# Side-chain edits in a nanobody designed against restriction endonuclease subunit S

The target was restriction endonuclease subunit S from Pseudomonadota, or possibly one domain of it: MVYPKLRFPQFKDCEGWRVVRISDLLVEKKRPVKLENETEYCLVTVKRRHGGITLREVAKGKEIKVQSQFRVFTDDFLISKRQIVHCACGVLPEELDGSIVSNEYSVLNAKENVNITFFNYFCHQPIVEKSFLDCSSGIVIEKMLFKLDEWMKQEFYFPKNPKEQQAIADCLSSLDKLINEENEQIGRLKDHKKGLMQQLFPNI

The starting binder was a nanobody (VHH): QLQLVESGGGLVQAGGSLRLSCTASGSYKIMGWFRQGPGKEREFVAYIIAGLDITYYADSVKGRFTISRDNAKNTLYLQMNSLKSEDTAVYYCAAVPSNLKGGPVWGKGTRVTVSS

Predicted complex (target, then binder):
Amino acid sequence: MVYPKLRFPQFKDCEGWRVVRISDLLVEKKRPVKLENETEYCLVTVKRRHGGITLREVAKGKEIKVQSQFRVFTDDFLISKRQIVHCACGVLPEELDGSIVSNEYSVLNAKENVNITFFNYFCHQPIVEKSFLDCSSGIVIEKMLFKLDEWMKQEFYFPKNPKEQQAIADCLSSLDKLINEENEQIGRLKDHKKGLMQQLFPNI
Amino acid sequence: QLQLVESGGGLVQAGGSLRLSCTASGSYKIMGWFRQGPGKEREFVAYIIAGLDITYYADSVKGRFTISRDNAKNTLYLQMNSLKSEDTAVYYCAAVPSNLKGGPVWGKGTRVTVSS
């Protein structure tokens, strides 16, 4: 049992973090979809380095080459089996609810008393990131394939109280919102300036 | 609908002190100060995390600026000591609402001018 260096005052006298298996926290979900030729489906990309999940494309069933597809919903945790060694994992956001993914992804859901937003930040720890590589097979990093069943047996220290999980998740989420808002505004101004210069300067 | 009201900006001589205030009309998870100097990008100054009483400062102000809060007044303070000309900026208060819905809320800013 271990104690964090920093802890919210209301949990200060609570028991420390205990060893758990990933299989105690998450359950795999497989929700097969039969693709219909004229129905449109949203496909997603799970970005590397904890970059989140974004829309990749909208395509009709007849345009989708890989026929084995699975539904994903808000708060599912997605792992790219080939890119997880680069930390391509994340929580499906509400705006992508009902998207589909191929077998290239593991789809997991939080068990009772597990906060999926906290779990997402928990995966930013170096020891958890190392476990993605340790549970992948291959000779070179770009060709490794994640073994979910091996990873589900991995053990980590974890705070069992969902209220503590929520407090930590809220703290980190609020900081990320502050950082992202600042970055977006600066990026927009820089893009605007670049576009204006292209119009004011002749082509060379 | 969190709202922020800033005060305390003004003109001060180098080496002087100034205290900024930001009163919030609701609850927040994190609240902090940013600033934008003339011709510069907006930069982080300091923040405080509600519930943890943890403060964090940019290197450029560490040791000279102190962030604090008065929970009874729901007010954030920035005590600025040993002011330098490079501290001249519009100072913005920012907060993330407790419900975490939407982006951060920003104040209108308060101007601080440090004269030589």

Residues were numbered sequentially along each chain, not by an antibody scheme. All structures and outcomes came from prediction, and none was measured in a laboratory.

The site centred on a helical stretch of the target from Asp170 to Glu181, where Cys171, Leu175 and Leu178 offered nonpolar surface among polar and charged neighbours. The starting binder also reached target loop residues Leu6 and Phe8. Each variant was built on, and compared with, the best design so far, termed the reference.

## 1. K29N/P104V

K29N/P104V was a better predicted binder than the start and became the reference. Binder Lys29 had formed a salt bridge with target Asp170, whereas the shorter Asn29 hydrogen-bonded to Ser174. Val104 lay against target Lys177 and Glu181, where proline had met Leu178 and Glu181. Either edit could have supplied the gain.

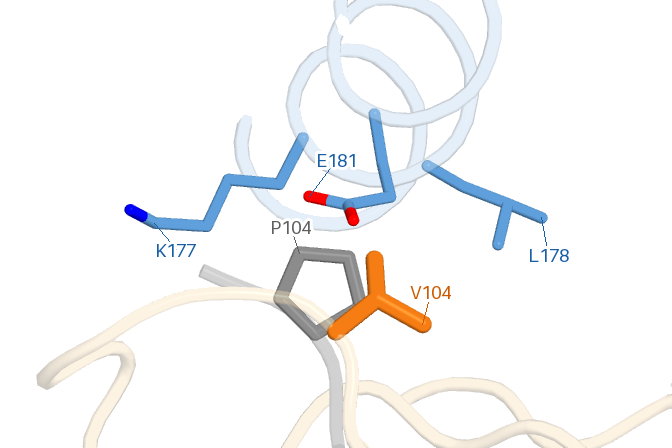
P104V is shown with the old side chain in gray, the new one in orange, and target Lys177, Leu178 and Glu181 in blue. Throughout, dashed lines are the polar contacts of just the one model drawn; only those that persist from model to model count as bonds in the text.

## 2. Y47S/G102K

With Y47S/G102K, predicted affinity increased, and both edits were kept. Binder Tyr47 had covered target Leu175 and Leu178, while Ser47 only grazed His192. Lys102 lacked glycine's backbone hydrogen bond to target Lys177. These losses did not explain the gain, although new contacts from binder Arg42 and Trp106 to target Glu182 may have compensated.

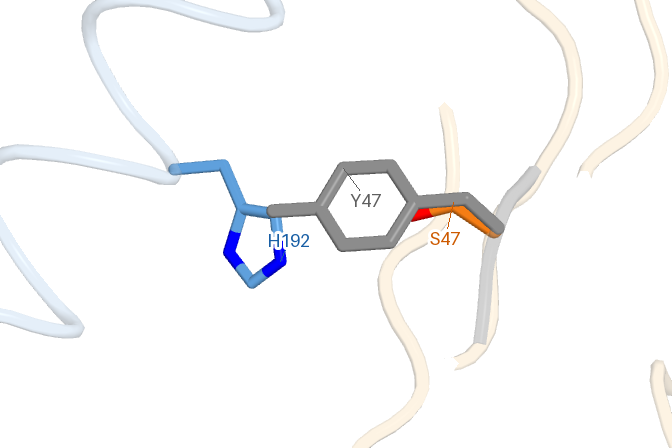
Y47S is shown near target His192, with the old binder superimposed on the new pose.

## 3. S47Y/V104P

S47Y/V104P was predicted to bind more weakly and was dropped. The restored tyrosine contacted target Leu175 and Leu189 and hydrogen-bonded to His192, while proline lost the contact that Val104 had by then made with target Leu178. Added contacts at one position thus did not ensure a better design.

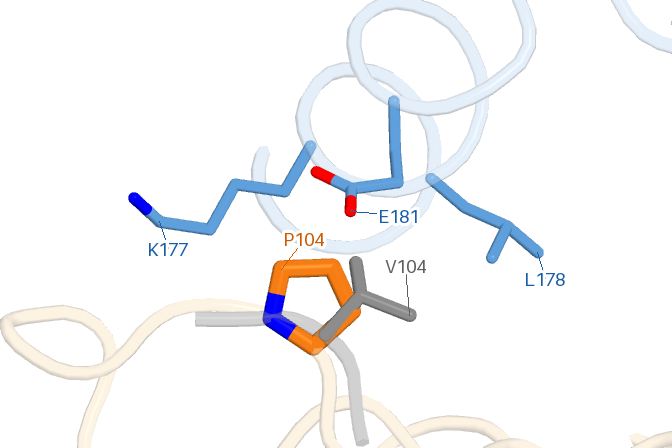
V104P is shown beside target Lys177, Leu178 and Glu181.

## 4. I54L/G103N

I54L/G103N was expected to be a stronger binder and became the reference. Binder residue 54 switched from target Leu6 to His192, whose ring may have suited leucine's different branching. Asn103 only brushed target Lys177, where glycine had made no steady contact, but its contribution could not be excluded.

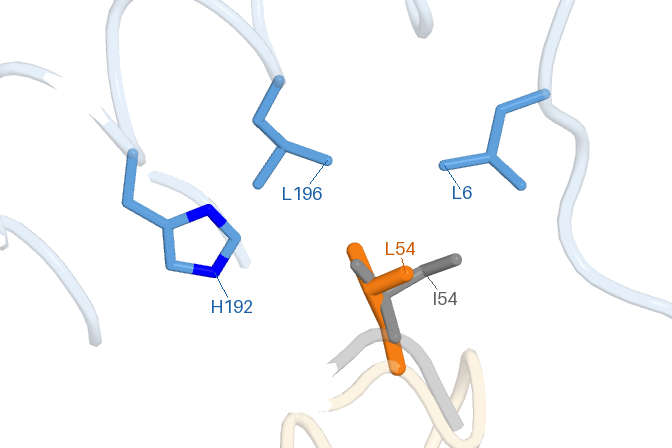
I54L is shown among target Leu6, His192 and Leu196.

## 5. I30H/V96Y

Predicted affinity was far lower for I30H/V96Y, which was discarded. His30 added hydrogen bonds to target Ser174, but Tyr96 retained only Leu178 of valine's target partners, losing Ser174 and Lys177. The pose shifted, and binder Asn29 and Tyr56 lost their hydrogen bonds, suggesting that one or both rings were too bulky.

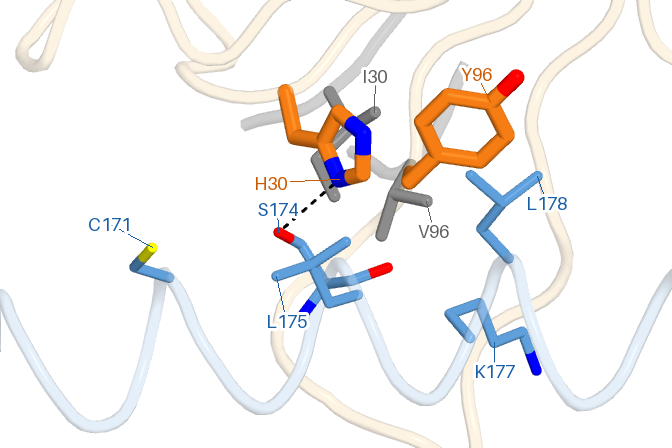
I30H and V96Y are shown along target Ser174, Leu175, Lys177 and Leu178.

## 6. I30L/L52I

I30L/L52I gave a poorer predicted binder and was not retained. Binder residue 30 kept target Leu175 but lost Ser174, and residue 52 kept target Phe8 but lost Leu6. Because leucine and isoleucine are isomers, the loss probably reflected shape rather than hydrophobicity.

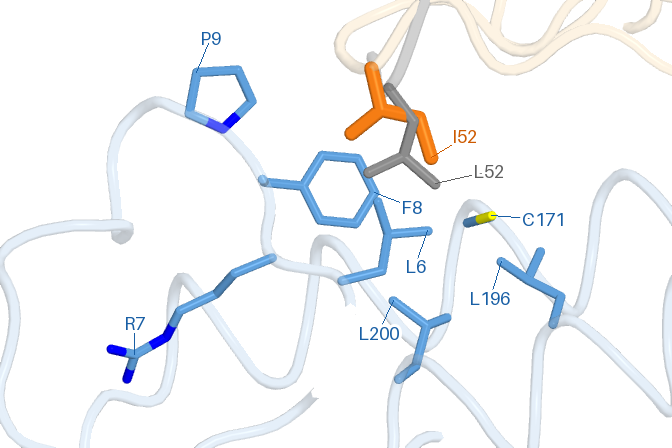
L52I is shown near target Leu6, Phe8 and Cys171.

## 7. L52F/V96L

L52F/V96L was predicted to bind much more weakly, so the reference stood. Leu52 had rested on target Leu6 and Phe8, and Val96 on target Ser174, Lys177 and Leu178. The larger replacements may have crowded these surfaces, but the complex could not be modelled reliably.

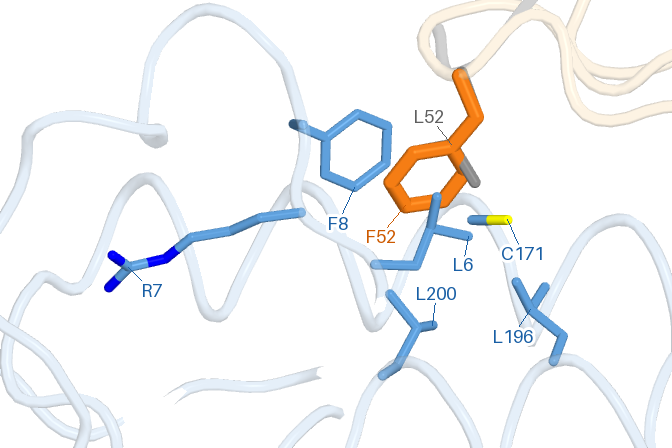
L52F is shown near target Leu6, Phe8 and Cys171.

## 8. I30N/L52Y

Predicted affinity decreased sharply with I30N/L52Y, and neither edit was kept. Both put polar groups where aliphatic binder side chains had met target leucines, Leu175 for Ile30 and Leu6 for Leu52. Lost nonpolar packing was a plausible cause, though the pose was too uncertain to show new contacts.

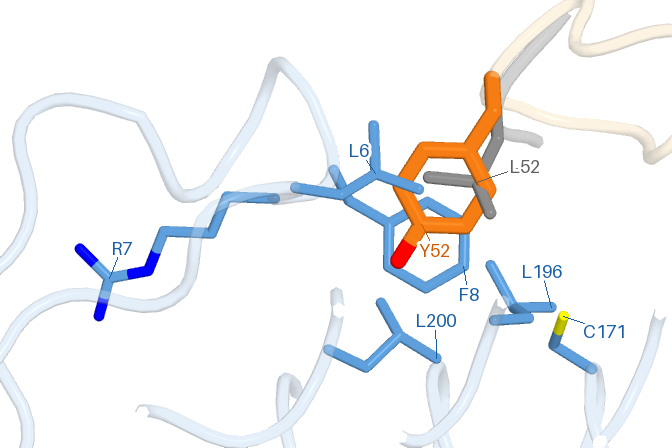
L52Y is shown near target Leu6, Phe8 and Cys171.

## 9. I49W/Y56L

I49W/Y56L was a far poorer predicted binder and was set aside. Trp49 reached target Phe8 and Ser174 as well as isoleucine's partner, Cys171. Leu56, however, made no lasting contact, whereas tyrosine had lain against target Arg188 and His192 and hydrogen-bonded to the Arg188 backbone. That loss, or the bulk of tryptophan, could have been responsible.

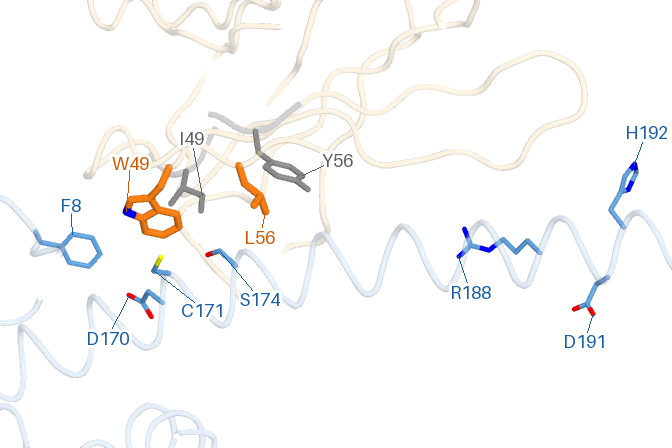
I49W and Y56L are shown with target Phe8, Cys171, Ser174, Arg188 and His192.

## 10. N29Y/V104P

N29Y/V104P was expected to be a much weaker binder and was dropped. Tyr29 hydrogen-bonded to target Asp170 instead of Ser174. Pro104 kept valine's partners, but binder Lys102 lost the backbone hydrogen bond to target Lys177 that it made in the reference, possibly because proline constrained the loop.

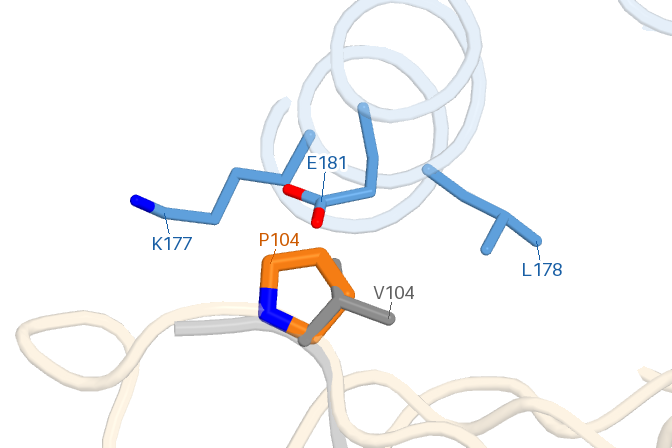
V104P is shown beside target Lys177, Leu178 and Glu181.

## 11. I49Y/L100I

For I49Y/L100I, predicted affinity was much lower, and the reference remained. Tyr49 added contact with target Phe8, while Ile100 gave up target Asp170 for Ser173 and Lys177. Binder Lys102 again lost its backbone hydrogen bond. Either the ring at 49 or branching near the backbone at 100 may have disturbed the fit.

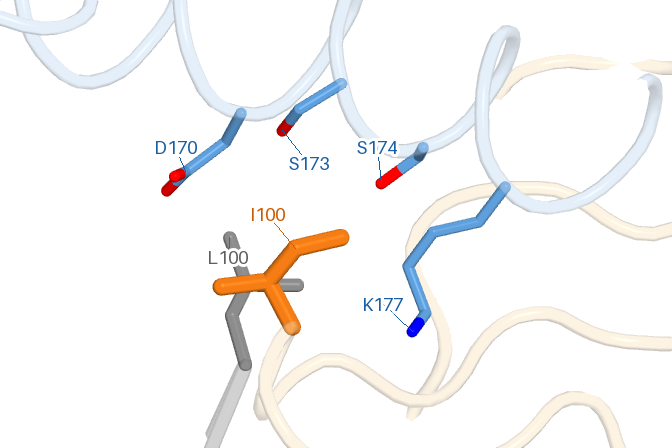
L100I is shown against target Asp170, Ser173, Ser174 and Lys177.

## 12. G51A/Y56F

G51A/Y56F left predicted affinity essentially unchanged and was not adopted. Ala51 settled against target Phe8, which glycine had only skimmed. Phe56 lost the hydrogen bond but still lay on target Arg188 and His192. Unless alanine offset a loss, the ring appeared to matter more than its hydroxyl.

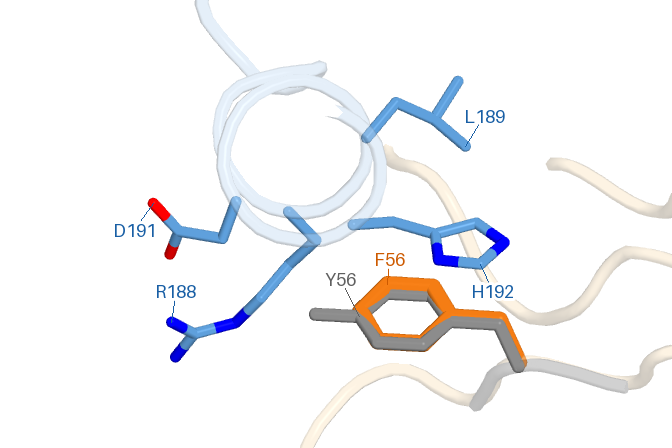
Y56F is shown with target Arg188, Leu189, Asp191 and His192.

## 13. V96T/K101Y

V96T/K101Y was predicted to bind far more weakly and was discarded. Thr96 hydrogen-bonded to target Ser174 but lost Lys177, and binder Leu100 lost its contact with Ser174. Binder residue 101 was peripheral before and after. The new hydrogen bond may not have repaid the cost of placing a hydroxyl where valine's methyl group had packed.

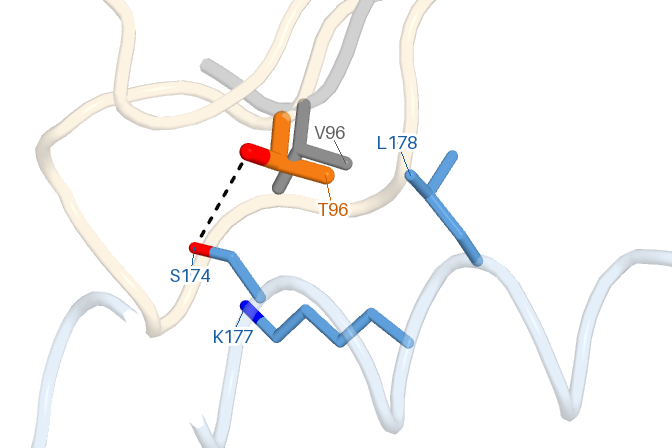
V96T is shown against target Ser174, Lys177 and Leu178.

## 14. I49H/A94W

I49H/A94W yielded a much poorer predicted binder and was not kept. Binder Ile49 had contacted target Cys171, and binder Ala94 had just reached target Leu178. No dependable pose emerged, so crowding by the new rings remained a conjecture.

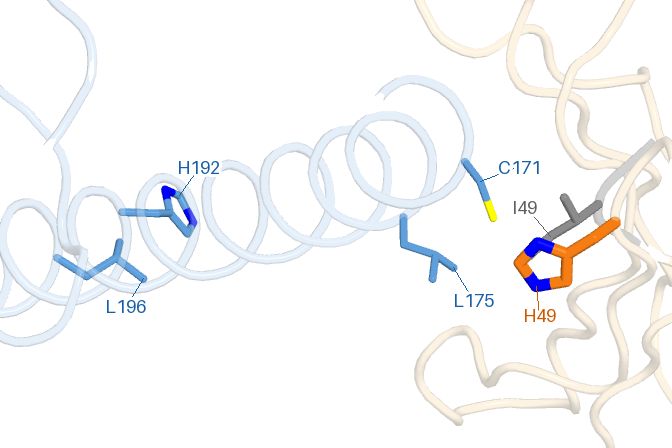
I49H is shown among target Cys171, Leu175, His192 and Leu196.

## 15. G51F/L54G

With G51F/L54G, predicted affinity decreased greatly, and the reference stood. Phe51 met target Phe8, but Gly54 had no side chain to replace leucine on target His192. Binder Tyr56 also disengaged from target Arg188, suggesting that the edits had unsettled this whole binder segment.

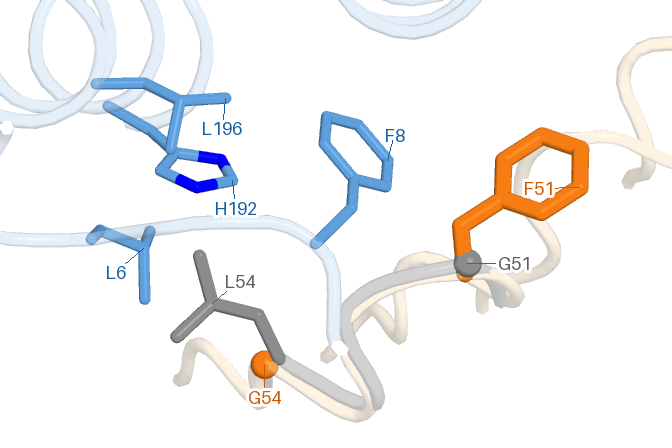
G51F and L54G are shown with target Leu6, Phe8, His192 and Leu196.

## 16. Y56Q/V104N

Y56Q/V104N was expected to be a weaker binder and was dropped. Gln56 lost tyrosine's hold on target Arg188 and His192. Asn104 replaced valine's packing with hydrogen bonds to target Glu181 and the Lys177 backbone. Such bonds compete with water and apparently did not make up for the lost contacts.

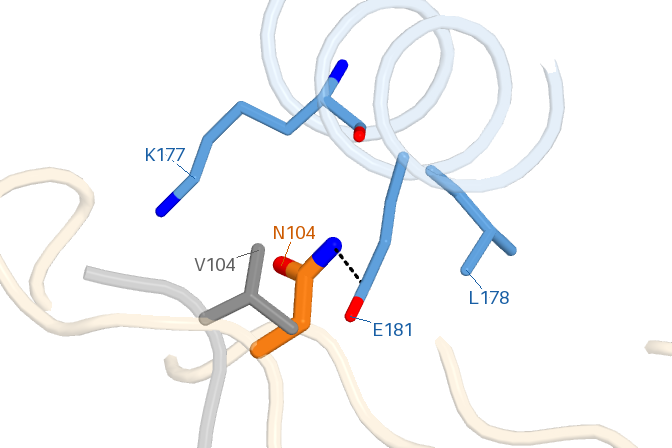
V104N is shown beside target Lys177, Leu178 and Glu181.

## 17. N29Q/K102L

N29Q/K102L was predicted to bind about as tightly as the reference, which was retained. Gln29 touched target Ser174 without asparagine's hydrogen bond, suggesting that this bond was dispensable. Leu102 preserved the hydrogen bond to target Lys177, as befitted an interaction made through the binder's backbone.

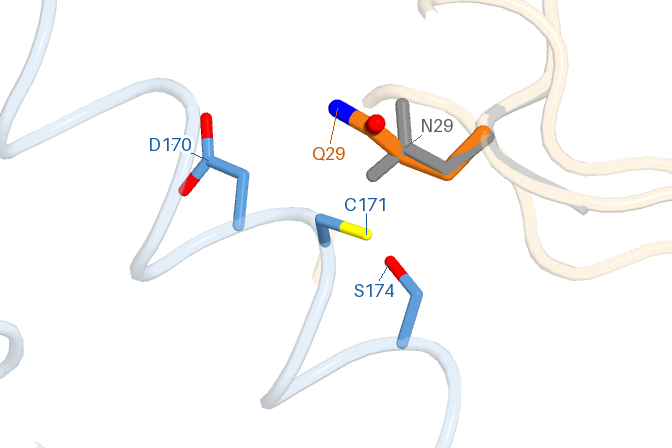
N29Q is shown near target Asp170, Cys171 and Ser174.

## 18. N29K/V104P

Predicted affinity was far lower with N29K/V104P, which reversed the first variant and was discarded. Lys29 regained its salt bridge with target Asp170, and Pro104 kept valine's partners. However, binder Tyr56 parted from target Arg188, and Lys102 lost its bond to target Lys177, so the penalty may have arisen away from the edited side chains.

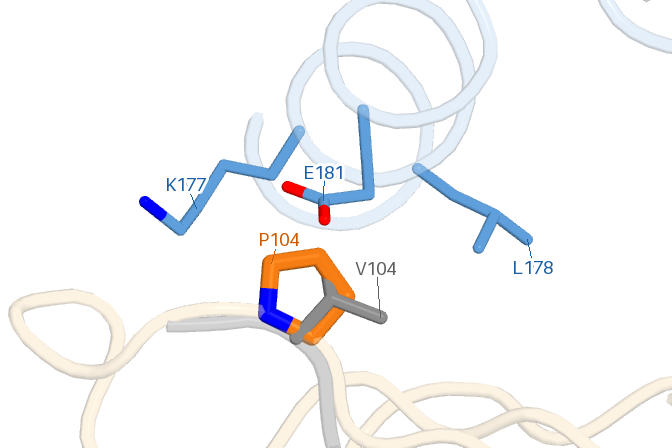
V104P is shown beside target Lys177, Leu178 and Glu181.

## The final design and the preferences of the site

The best design was variant 4, which carried K29N/Y47S/I54L/G102K/G103N/P104V and was predicted to bind far more tightly than the start: QLQLVESGGGLVQAGGSLRLSCTASGSYNIMGWFRQGPGKEREFVASIIAGLDLTYYADSVKGRFTISRDNAKNTLYLQMNSLKSEDTAVYYCAAVPSNLKKNVVWGKGTRVTVSS

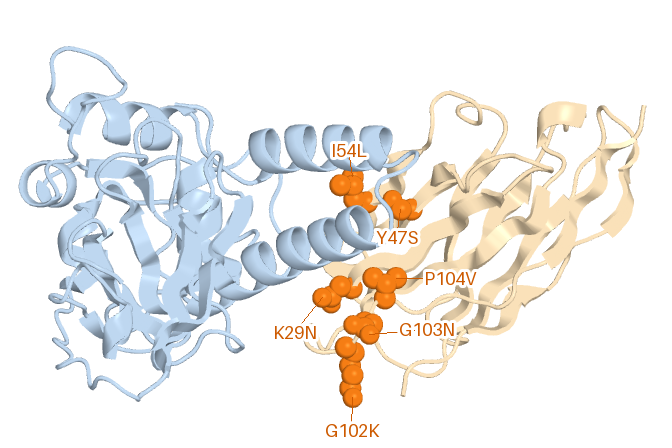
The final complex is shown with the target in pale blue, the binder in pale orange, and side chains that differ from the start as orange spheres.

The predictions favoured aliphatic binder side chains of closely matched shape: Ile30 on target Ser174 and Leu175, Ile49 on Cys171, Leu52 on Leu6 and Phe8, Val96 on Ser174, Lys177 and Leu178, and Leu100 on Asp170 and Ser174. At a second patch, they favoured binder Leu54 on target His192 and an aromatic residue 56, tyrosine or phenylalanine, across target Arg188 and His192. Binder Phe34, Phe44, Asp59 and Trp106 also formed part of the modelled interface but were never edited.

Elsewhere on the binder, the predictions favoured an amide side chain at 29, serine at 47 and valine at 104, and tolerated lysine or leucine at 102. They disfavoured variants with rings at 30, 49, 52 or 96, polar replacements at 30 or 96, glycine at 54, no ring at 56, or proline at 104. Because edits always came in pairs, each positional preference remained an inference. Overall, preserving the modelled nonpolar fit appeared to count for more than adding a hydrogen bond or salt bridge.